Editing a nanobody against a Bacteroidales sigma-70 region 2 protein

The target is an RNA polymerase sigma-70 region 2 domain-containing protein from Bacteroidales.

Target sequence, possibly a single domain: MNSESDIRNFNNLFNEYYSRFVRFAMGYLKDRPVAEDFVSEAFTLYWENRENLLPNTNAPAYILTIVKNKCINHLHHEQIRLRTEKPISAITFII

Starting nanobody, numbered sequentially rather than by an antibody scheme: QVQLVESGGGLVQAGGSLRLSCAASRSDVIIYAFGWYRQAPGKQRELVADIGFDGTTNYADSVKGRFTIARDNAKNTAYLQMNSLKPEDTAVYYCNAEPLLKPGEQLWGQGTQVTVSS

Predicted complex (target, then binder):
């Protein structure tokens, strides 16, 4: 795969998923500039590591995992744990 | 292959409550945008409520203040709490989901009957 193919594939991923991943991150963060930074950093990490990934790697899932980990780490810094360890359904349906 | 399973339908008297659940069958799918739709006999399917990837909710005017949609991302499950039910709410209720990682793909459940008697 040449560098033009790599760039085209990366641009397609970015165009397809960037805004969706920002919306996902906004579910954790409530701060759009931080959410955009985390998503951009995740795409950059994917780009830098792309030749080390297996050929059948699910690139959107790989990038989303990086975004989720950044969101969780950010919440731990603010001492607000991500709701995946406290079920949102318990909060919603105990009422 | 992901399947949506609805539950919680049934027969209830006017003024009563029901809670519908919609579970996506795979635990490895991270996030869905969910919608609840309903279809009464001889009518077109209509949107009742939806919840986006960021948790933003929208409701049909006919159900605002009575119905609440919620999502549990850890369980890939959506819920529809239906309070103050009316005979006009009688329909088959369908869950719809769009996976975050598969833009434009829409999944549908088989539906659950809700019947509200006067």
């Amino acid at each position: 795969m040449n560098s033009e193919s790599d760039i085209r594939n990366f641009n397609n991923l970015f165009n397809e998923y960037y805004s969706r991943f920002v919306r996902f991150a906004m579910g954790y963060l409530k701060d759009r500039p931080v959410a955009e930074d985390f998503v951009s950093e995740a795409f950059t990490l994917y780009w830098e590591n792309r030749e080390n990934l297996l050929p059948n790697t699910n690139a959107p899932a790989y990038i989303l995992t990086i975004v989720k980990n950044k969101c969780i780490n950010h919440l731990h810094h603010e001492q607000i744990r991500l709701r995946t360890e406290k079920p949102i359904s318990a909060i919603t349906f105990i009422i | 292959q992901v399947q949506l399973v609805e539950s919680g339908g049934g027969l209830v008297q006017a003024g009563g409550s029901l809670r519908l659940s919609c579970a996506a069958s795979r635990s490895d799918v991270i996030i869905y945008a969910f919608g609840w739709y309903r279809q009464a006999p001889g009518k077109q399917r209509e949107l009742v409520a939806d919840i986006g990837f960021d948790g933003t909710t929208n409701y049909a005017d006919s159900v605002k203040g009575r119905f609440t949609i919620a999502r549990d991302n850890a369980k890939n499950t959506a819920y529809l709490q239906m309070n103050s039910l009316k005979p006009e709410d009688t329909a088959v209720y369908y869950c719809n989901a769009e996976p975050l990682l598969k833009p434009g793909e829409q999944l549908w459940g088989q539906g659950t009957q809700v019947t509200v008697s006067s």

All structures and binding effects here are computed predictions, so experiments might show something different.

The first design changed P to R at position 103 in the binder's CDR3, where the proline lay against target E16, Y17 and R20. Predicted affinity went down. The arginine still reached E16 and R20, but it lost Y17 and put a positive charge beside R20. That repulsion probably outweighed a few contacts gained elsewhere, and the edit was dropped.

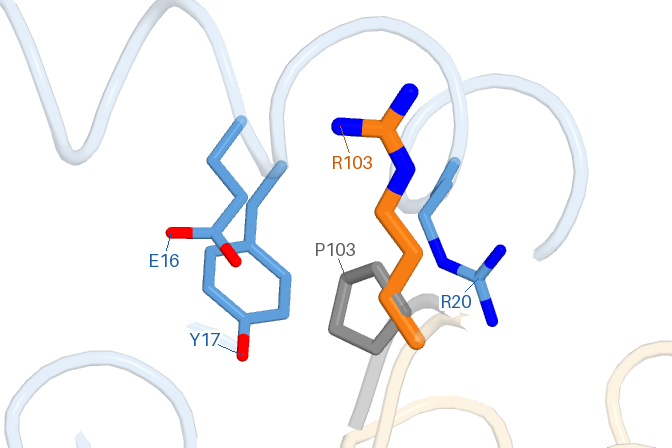
P to R at position 103 beside target E16, Y17 and R20, with the old side chain gray, the new one orange and target residues blue. Each close-up shows one of several predicted models, with close polar atoms joined by dashes; a bond that most other predictions lack is treated as absent in the text.

The next design combined L to I at position 100 and L to F at position 101, both in CDR3. L100 packed against target R20, F21, F24 and L64, and L101 against F21, P60, A61 and L64. Their backbones hydrogen-bonded to R20 and Y17, respectively. As a result of the pair, predicted affinity fell sharply. No reliable bound pose emerged, which suggests that being hydrophobic is not enough here, though neither edit can be blamed individually. Both leucines stayed.

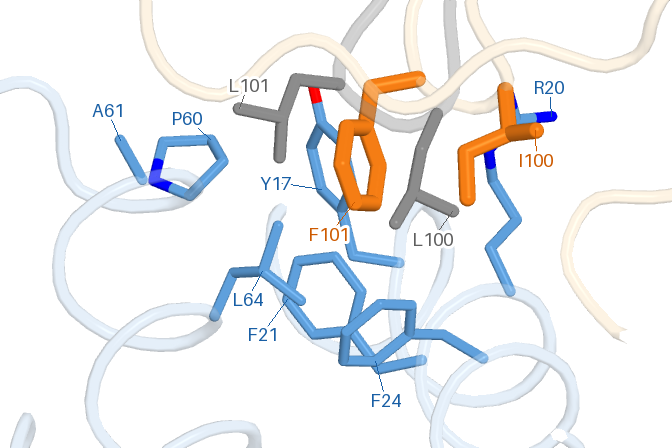
L to I at position 100 and L to F at position 101, overlaid on the earlier pose near target F21, F24 and L64.

Then came K to H at position 102, a CDR3 lysine that only grazed target R20. This made the binder much stronger in the prediction. The histidine had no lasting contact with the target, but the pose shifted: binder I30 picked up F24, binder Y32 picked up R20 and R23, and binder F53 left R20. Removing a positive charge near R20 may have allowed a better fit, although the histidine's own contacts do not explain the gain. This became the best design so far.

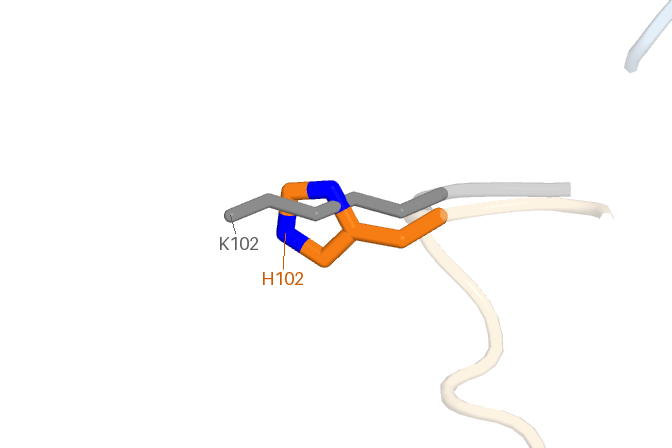
K to H at position 102, with no target residue near enough to be drawn.

On that background, L to D at position 100 replaced the leucine lying against target R20, F21, F24 and L64. Computed affinity dropped steeply, and the binder had no dependable pose. An aspartate might seem a good partner for R20, but the rest of this patch is nonpolar, and burying a charge there is likely costly. The edit was discarded.

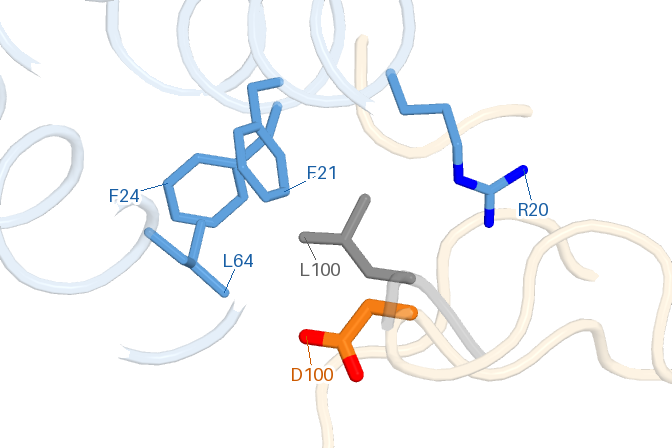
L to D at position 100, overlaid on the earlier pose with target R20, F21, F24 and L64.

Another design paired A to D at position 33 in CDR1 with F to Y at position 53 in CDR2. The alanine made no consistent target contact, while the phenylalanine now rested on target F24, G27 and Y28. With these edits, predicted affinity increased. Y53 kept the same partners and D33 had no stable contact, so the contacts leave the gain unexplained. An acid near the target's arginines could help at a distance, but the edits were not tested separately. Both were carried forward.

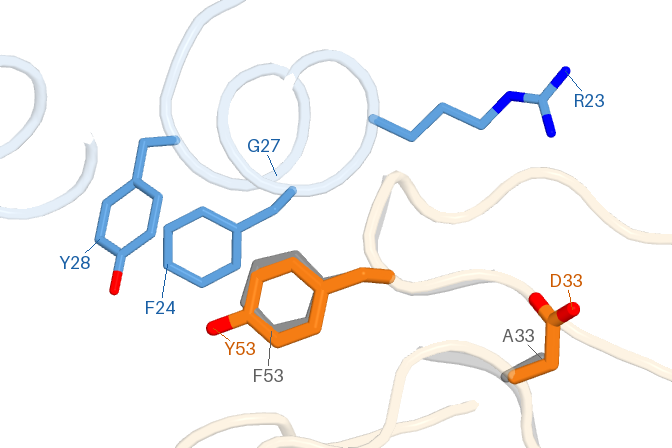
A to D at position 33 and F to Y at position 53, with target R23, F24, G27 and Y28.

Next was Y to E at position 32 in CDR1. The tyrosine packed against target R20 and R23 and hydrogen-bonded to R23. The swap left the binder weaker in the model. Glutamate formed salt bridges with both arginines, and binder D54 came against R23, but position 32 no longer packed on R23. Exposed salt bridges compete with water, and these apparently did not repay the lost packing. The tyrosine stayed.

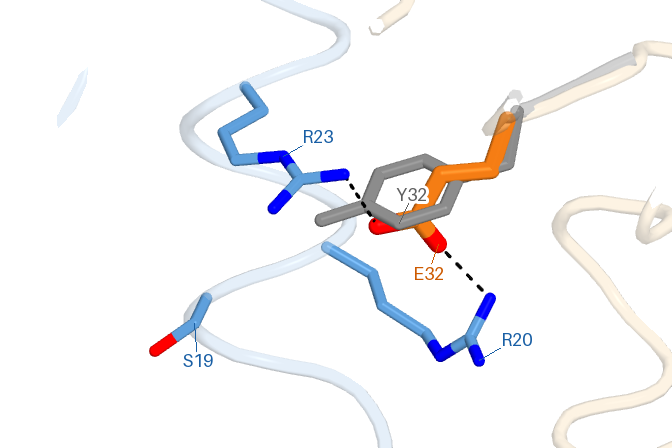
Y to E at position 32, with target S19, R20 and R23.

L to K at position 101 replaced the leucine nestled among target F21, P60, A61 and L64. Predicted affinity was far lower, with no convincing bound arrangement. Lysine has a greasy stem, but its charged tip probably cannot be accommodated among these nonpolar residues. It was not kept.

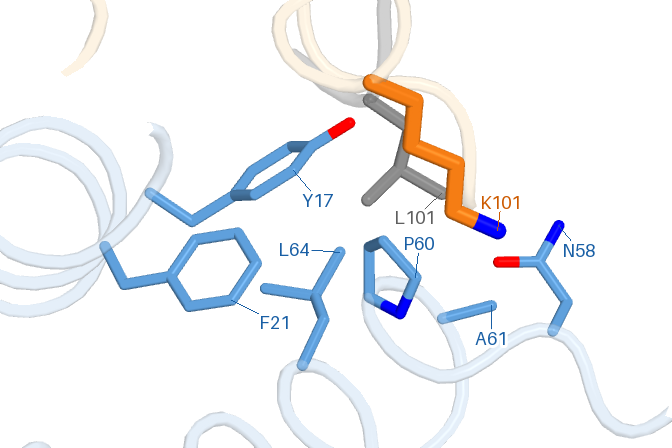
L to K at position 101, overlaid on the earlier pose near target Y17, F21, P60, A61 and L64.

L to F at position 100 put an aromatic ring where leucine touched target R20, F21, F24 and L64. As a result, modelled affinity decreased greatly. The phenylalanine kept the backbone hydrogen bond and the packing on R20 and F24, but lost F21 and L64. A large flat ring seems unable to fit both sides of the site as leucine does, so leucine remained.

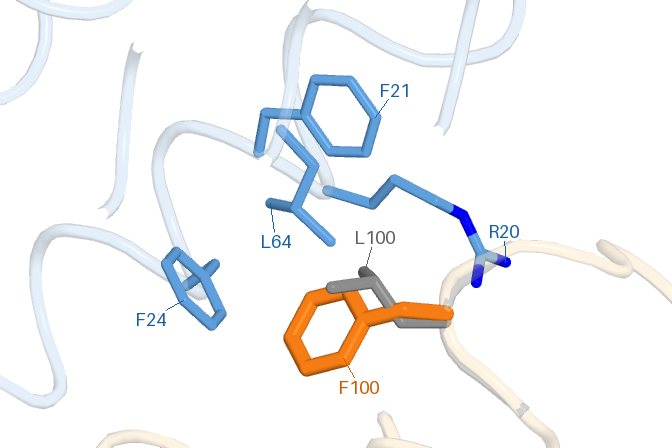
L to F at position 100, with target R20, F21, F24 and L64.

L to T at position 101 again changed the residue contacting target F21, P60, A61 and L64. It rendered the binder much less potent in the prediction, and no pose could be trusted. Threonine is shorter and partly polar, so it would probably leave the pocket underfilled. The edit was dropped.

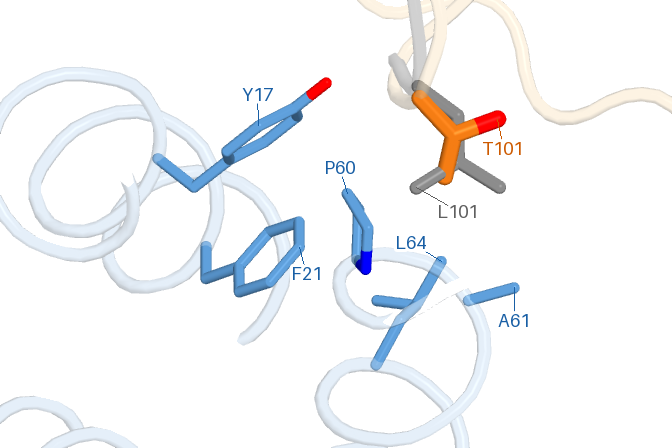
L to T at position 101, with target Y17, F21, P60, A61 and L64.

E to K at position 98 reversed the charge of a CDR3 residue that formed a salt bridge with target R20. Computed affinity went far down. The lysine found no steady partner, and binder Y53 also lost its contact with target Y28. The likely cause is that an attraction to R20 was replaced by a like charge. E98 was retained.

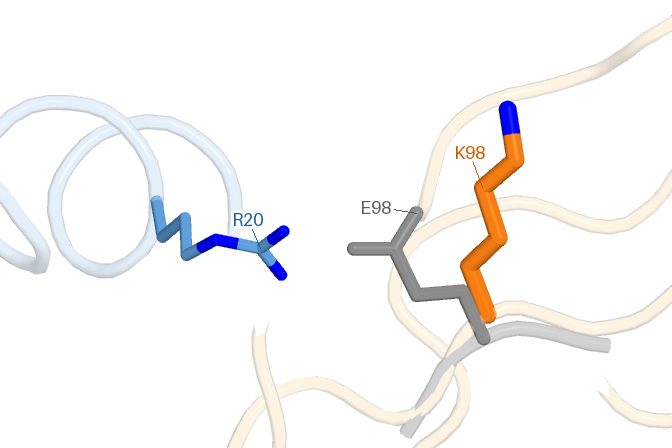
E to K at position 98, with target R20.

Y to L at position 32 replaced the tyrosine that packed on target R20 and R23 and hydrogen-bonded to the latter. With this edit, predicted affinity rose. Leucine gave up the hydrogen bond but still packed against both arginines, and neighbouring binder D33 formed a salt bridge with R23 in this design. A compact nonpolar side chain may sit well along the arginines' carbon stems while leaving their tips to nearby acids. This became the best design so far.

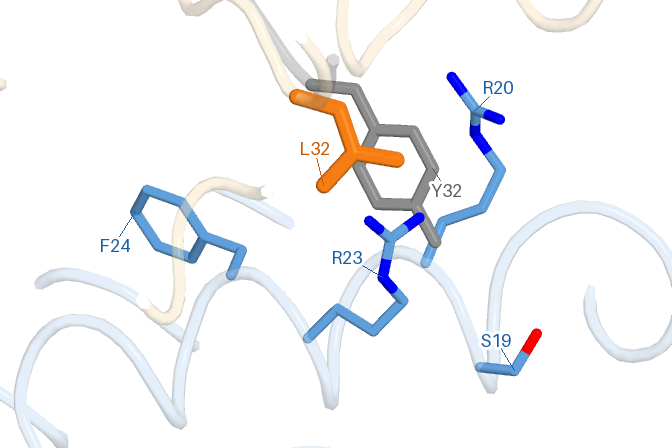
Y to L at position 32, with target S19, R20, R23 and F24.

From there, I to Q at position 30 was combined with L to E at position 32. In CDR1, I30 touched target F24, and L32 touched R20 and R23. Together they made the binder much weaker in the model. Q30 still touched F24, while E32 packed on R20 and formed a salt bridge with R23. Binder D54 gained contact with R23, but D33 lost its bridge, so one ion pair seems merely to have replaced another while packing was lost. The glutamine's share is unclear, and neither edit was kept.

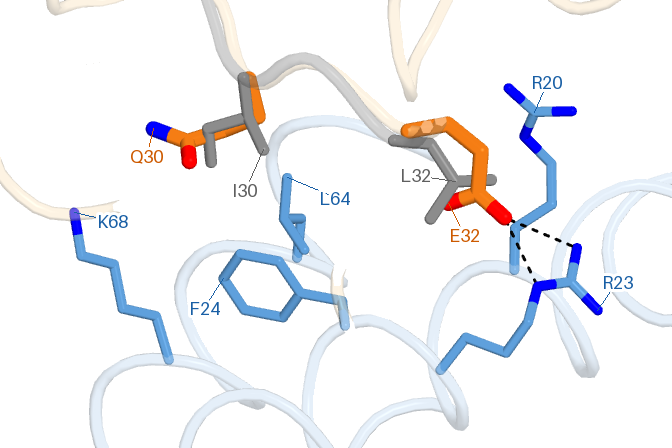
I to Q at position 30 and L to E at position 32, near target R20, R23, F24 and L64.

L to G at position 101 removed the side chain held among target F21, P60, A61 and L64. Predicted affinity fell a long way, and the model could not place the binder reliably. Glycine can still offer a backbone hydrogen bond, but it would leave the pocket empty and probably loosen the loop. Leucine stayed.

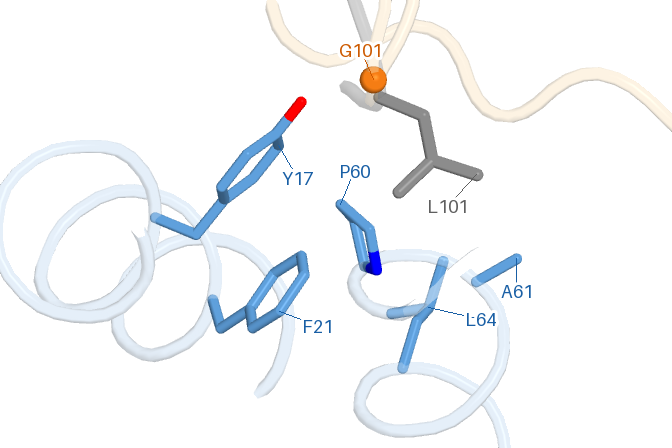
L to G at position 101, overlaid on the earlier pose with target Y17, F21, P60, A61 and L64.

I to R at position 30 came together with L to E at position 101. The isoleucine rested on target F24, and the leucine on F21, P60, A61 and L64. As a result, computed affinity decreased sharply, with no credible pose. Both edits put charge against nonpolar surface. The other results at position 101 suggest the glutamate could be enough, but the two were not separated. Both were discarded.

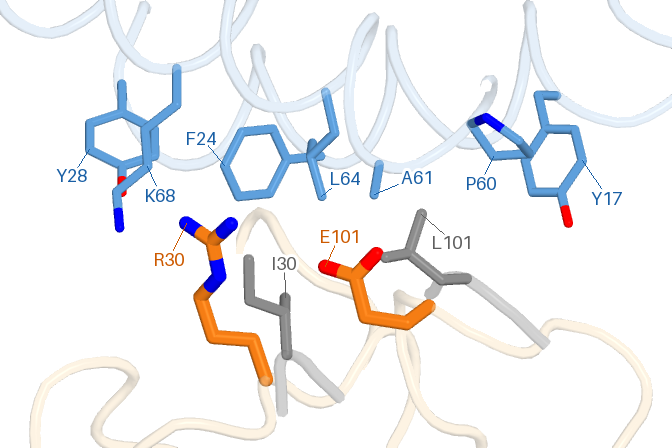
I to R at position 30 and L to E at position 101, overlaid on the earlier pose near target F21, F24, P60, A61 and L64.

L to D at position 32 replaced the leucine lying along target R20 and R23. This made for a weaker predicted binder. Aspartate formed salt bridges with both arginines but packed against neither, and binder D33 again lost its bridge while D54 moved onto R23. As with glutamate, an acid here appears to trade away useful packing and compete with its neighbour. L32 was kept.

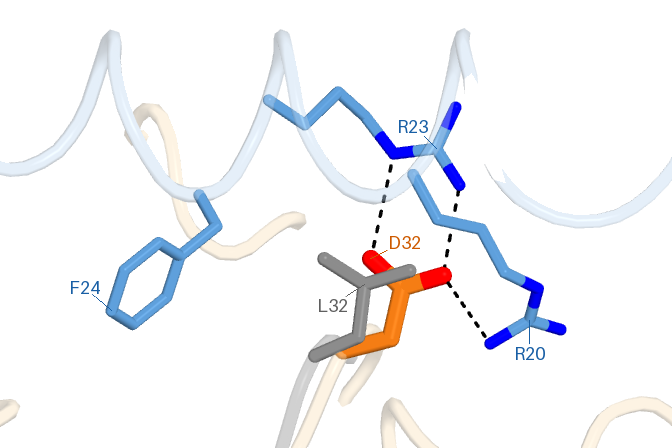
L to D at position 32, with target R20, R23 and F24.

L to T at position 100 shortened the side chain spanning target R20, F21, F24 and L64. Modelled affinity was far lower. Threonine held the backbone hydrogen bond and touched F21 and L64, but no longer packed on R20 or F24. It kept the half of the site that phenylalanine had lost, which suggests both halves are needed. The edit was dropped.

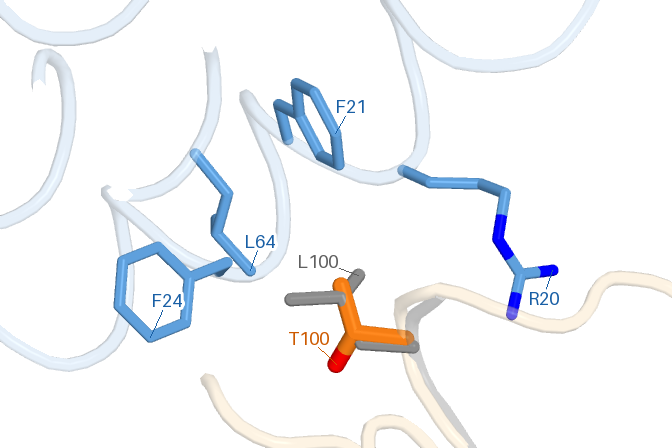
L to T at position 100, with target R20, F21, F24 and L64.

L to V at position 101 took one carbon from the residue packed against target F21, P60, A61 and L64. With that change, predicted affinity decreased greatly. Valine kept the backbone hydrogen bond to Y17 but lost all of that packing, and a new hydrogen bond from binder Y53 to target Y28 did not compensate. Valine is probably too short to reach into the pocket, and it was not kept.

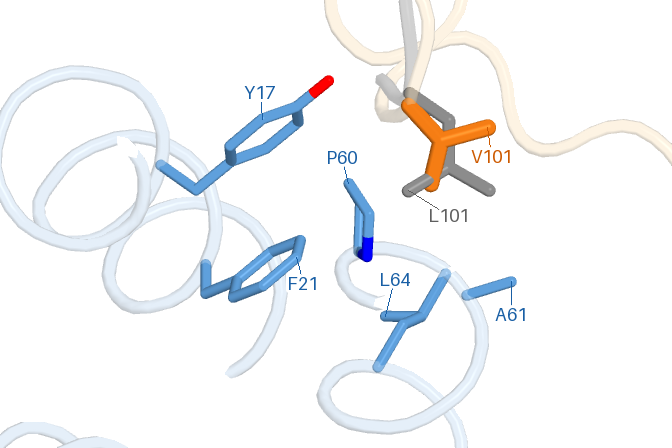
L to V at position 101, with target Y17, F21, P60, A61 and L64.

The best design overall carried K to H at position 102, A to D at position 33, F to Y at position 53 and Y to L at position 32. It was predicted to bind far better than the start, with a confidently modelled interface.

Final sequence: QVQLVESGGGLVQAGGSLRLSCAASRSDVIILDFGWYRQAPGKQRELVADIGYDGTTNYADSVKGRFTIARDNAKNTAYLQMNSLKPEDTAVYYCNAEPLLHPGEQLWGQGTQVTVSS

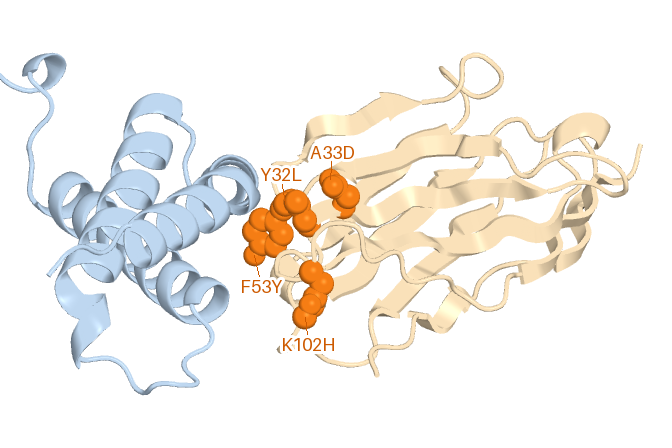
The whole final complex, with the target pale blue, the binder pale orange and the side chains that differ from the start as orange spheres.

Against this helical site, the predictions favor leucines at binder positions 100 and 101, covering target F21, F24, P60, A61 and L64, with backbone hydrogen bonds to R20 and Y17. Every design that altered either leucine did much worse, even with other hydrophobic residues, so length and shape appear to matter as much as greasiness.

Around target R20 and R23, they favor acids at binder positions 98 and 33 and nonpolar packing at 32, where leucine beat tyrosine and both acids. Histidine was preferred to lysine at 102, and proline to arginine at 103. Binder I30 and Y53 cover the surface around target F24, though their individual value was not isolated. The predictions argue against positive charge near R20, charged or undersized side chains in the hydrophobic patch, and giving up packing just to add a salt bridge.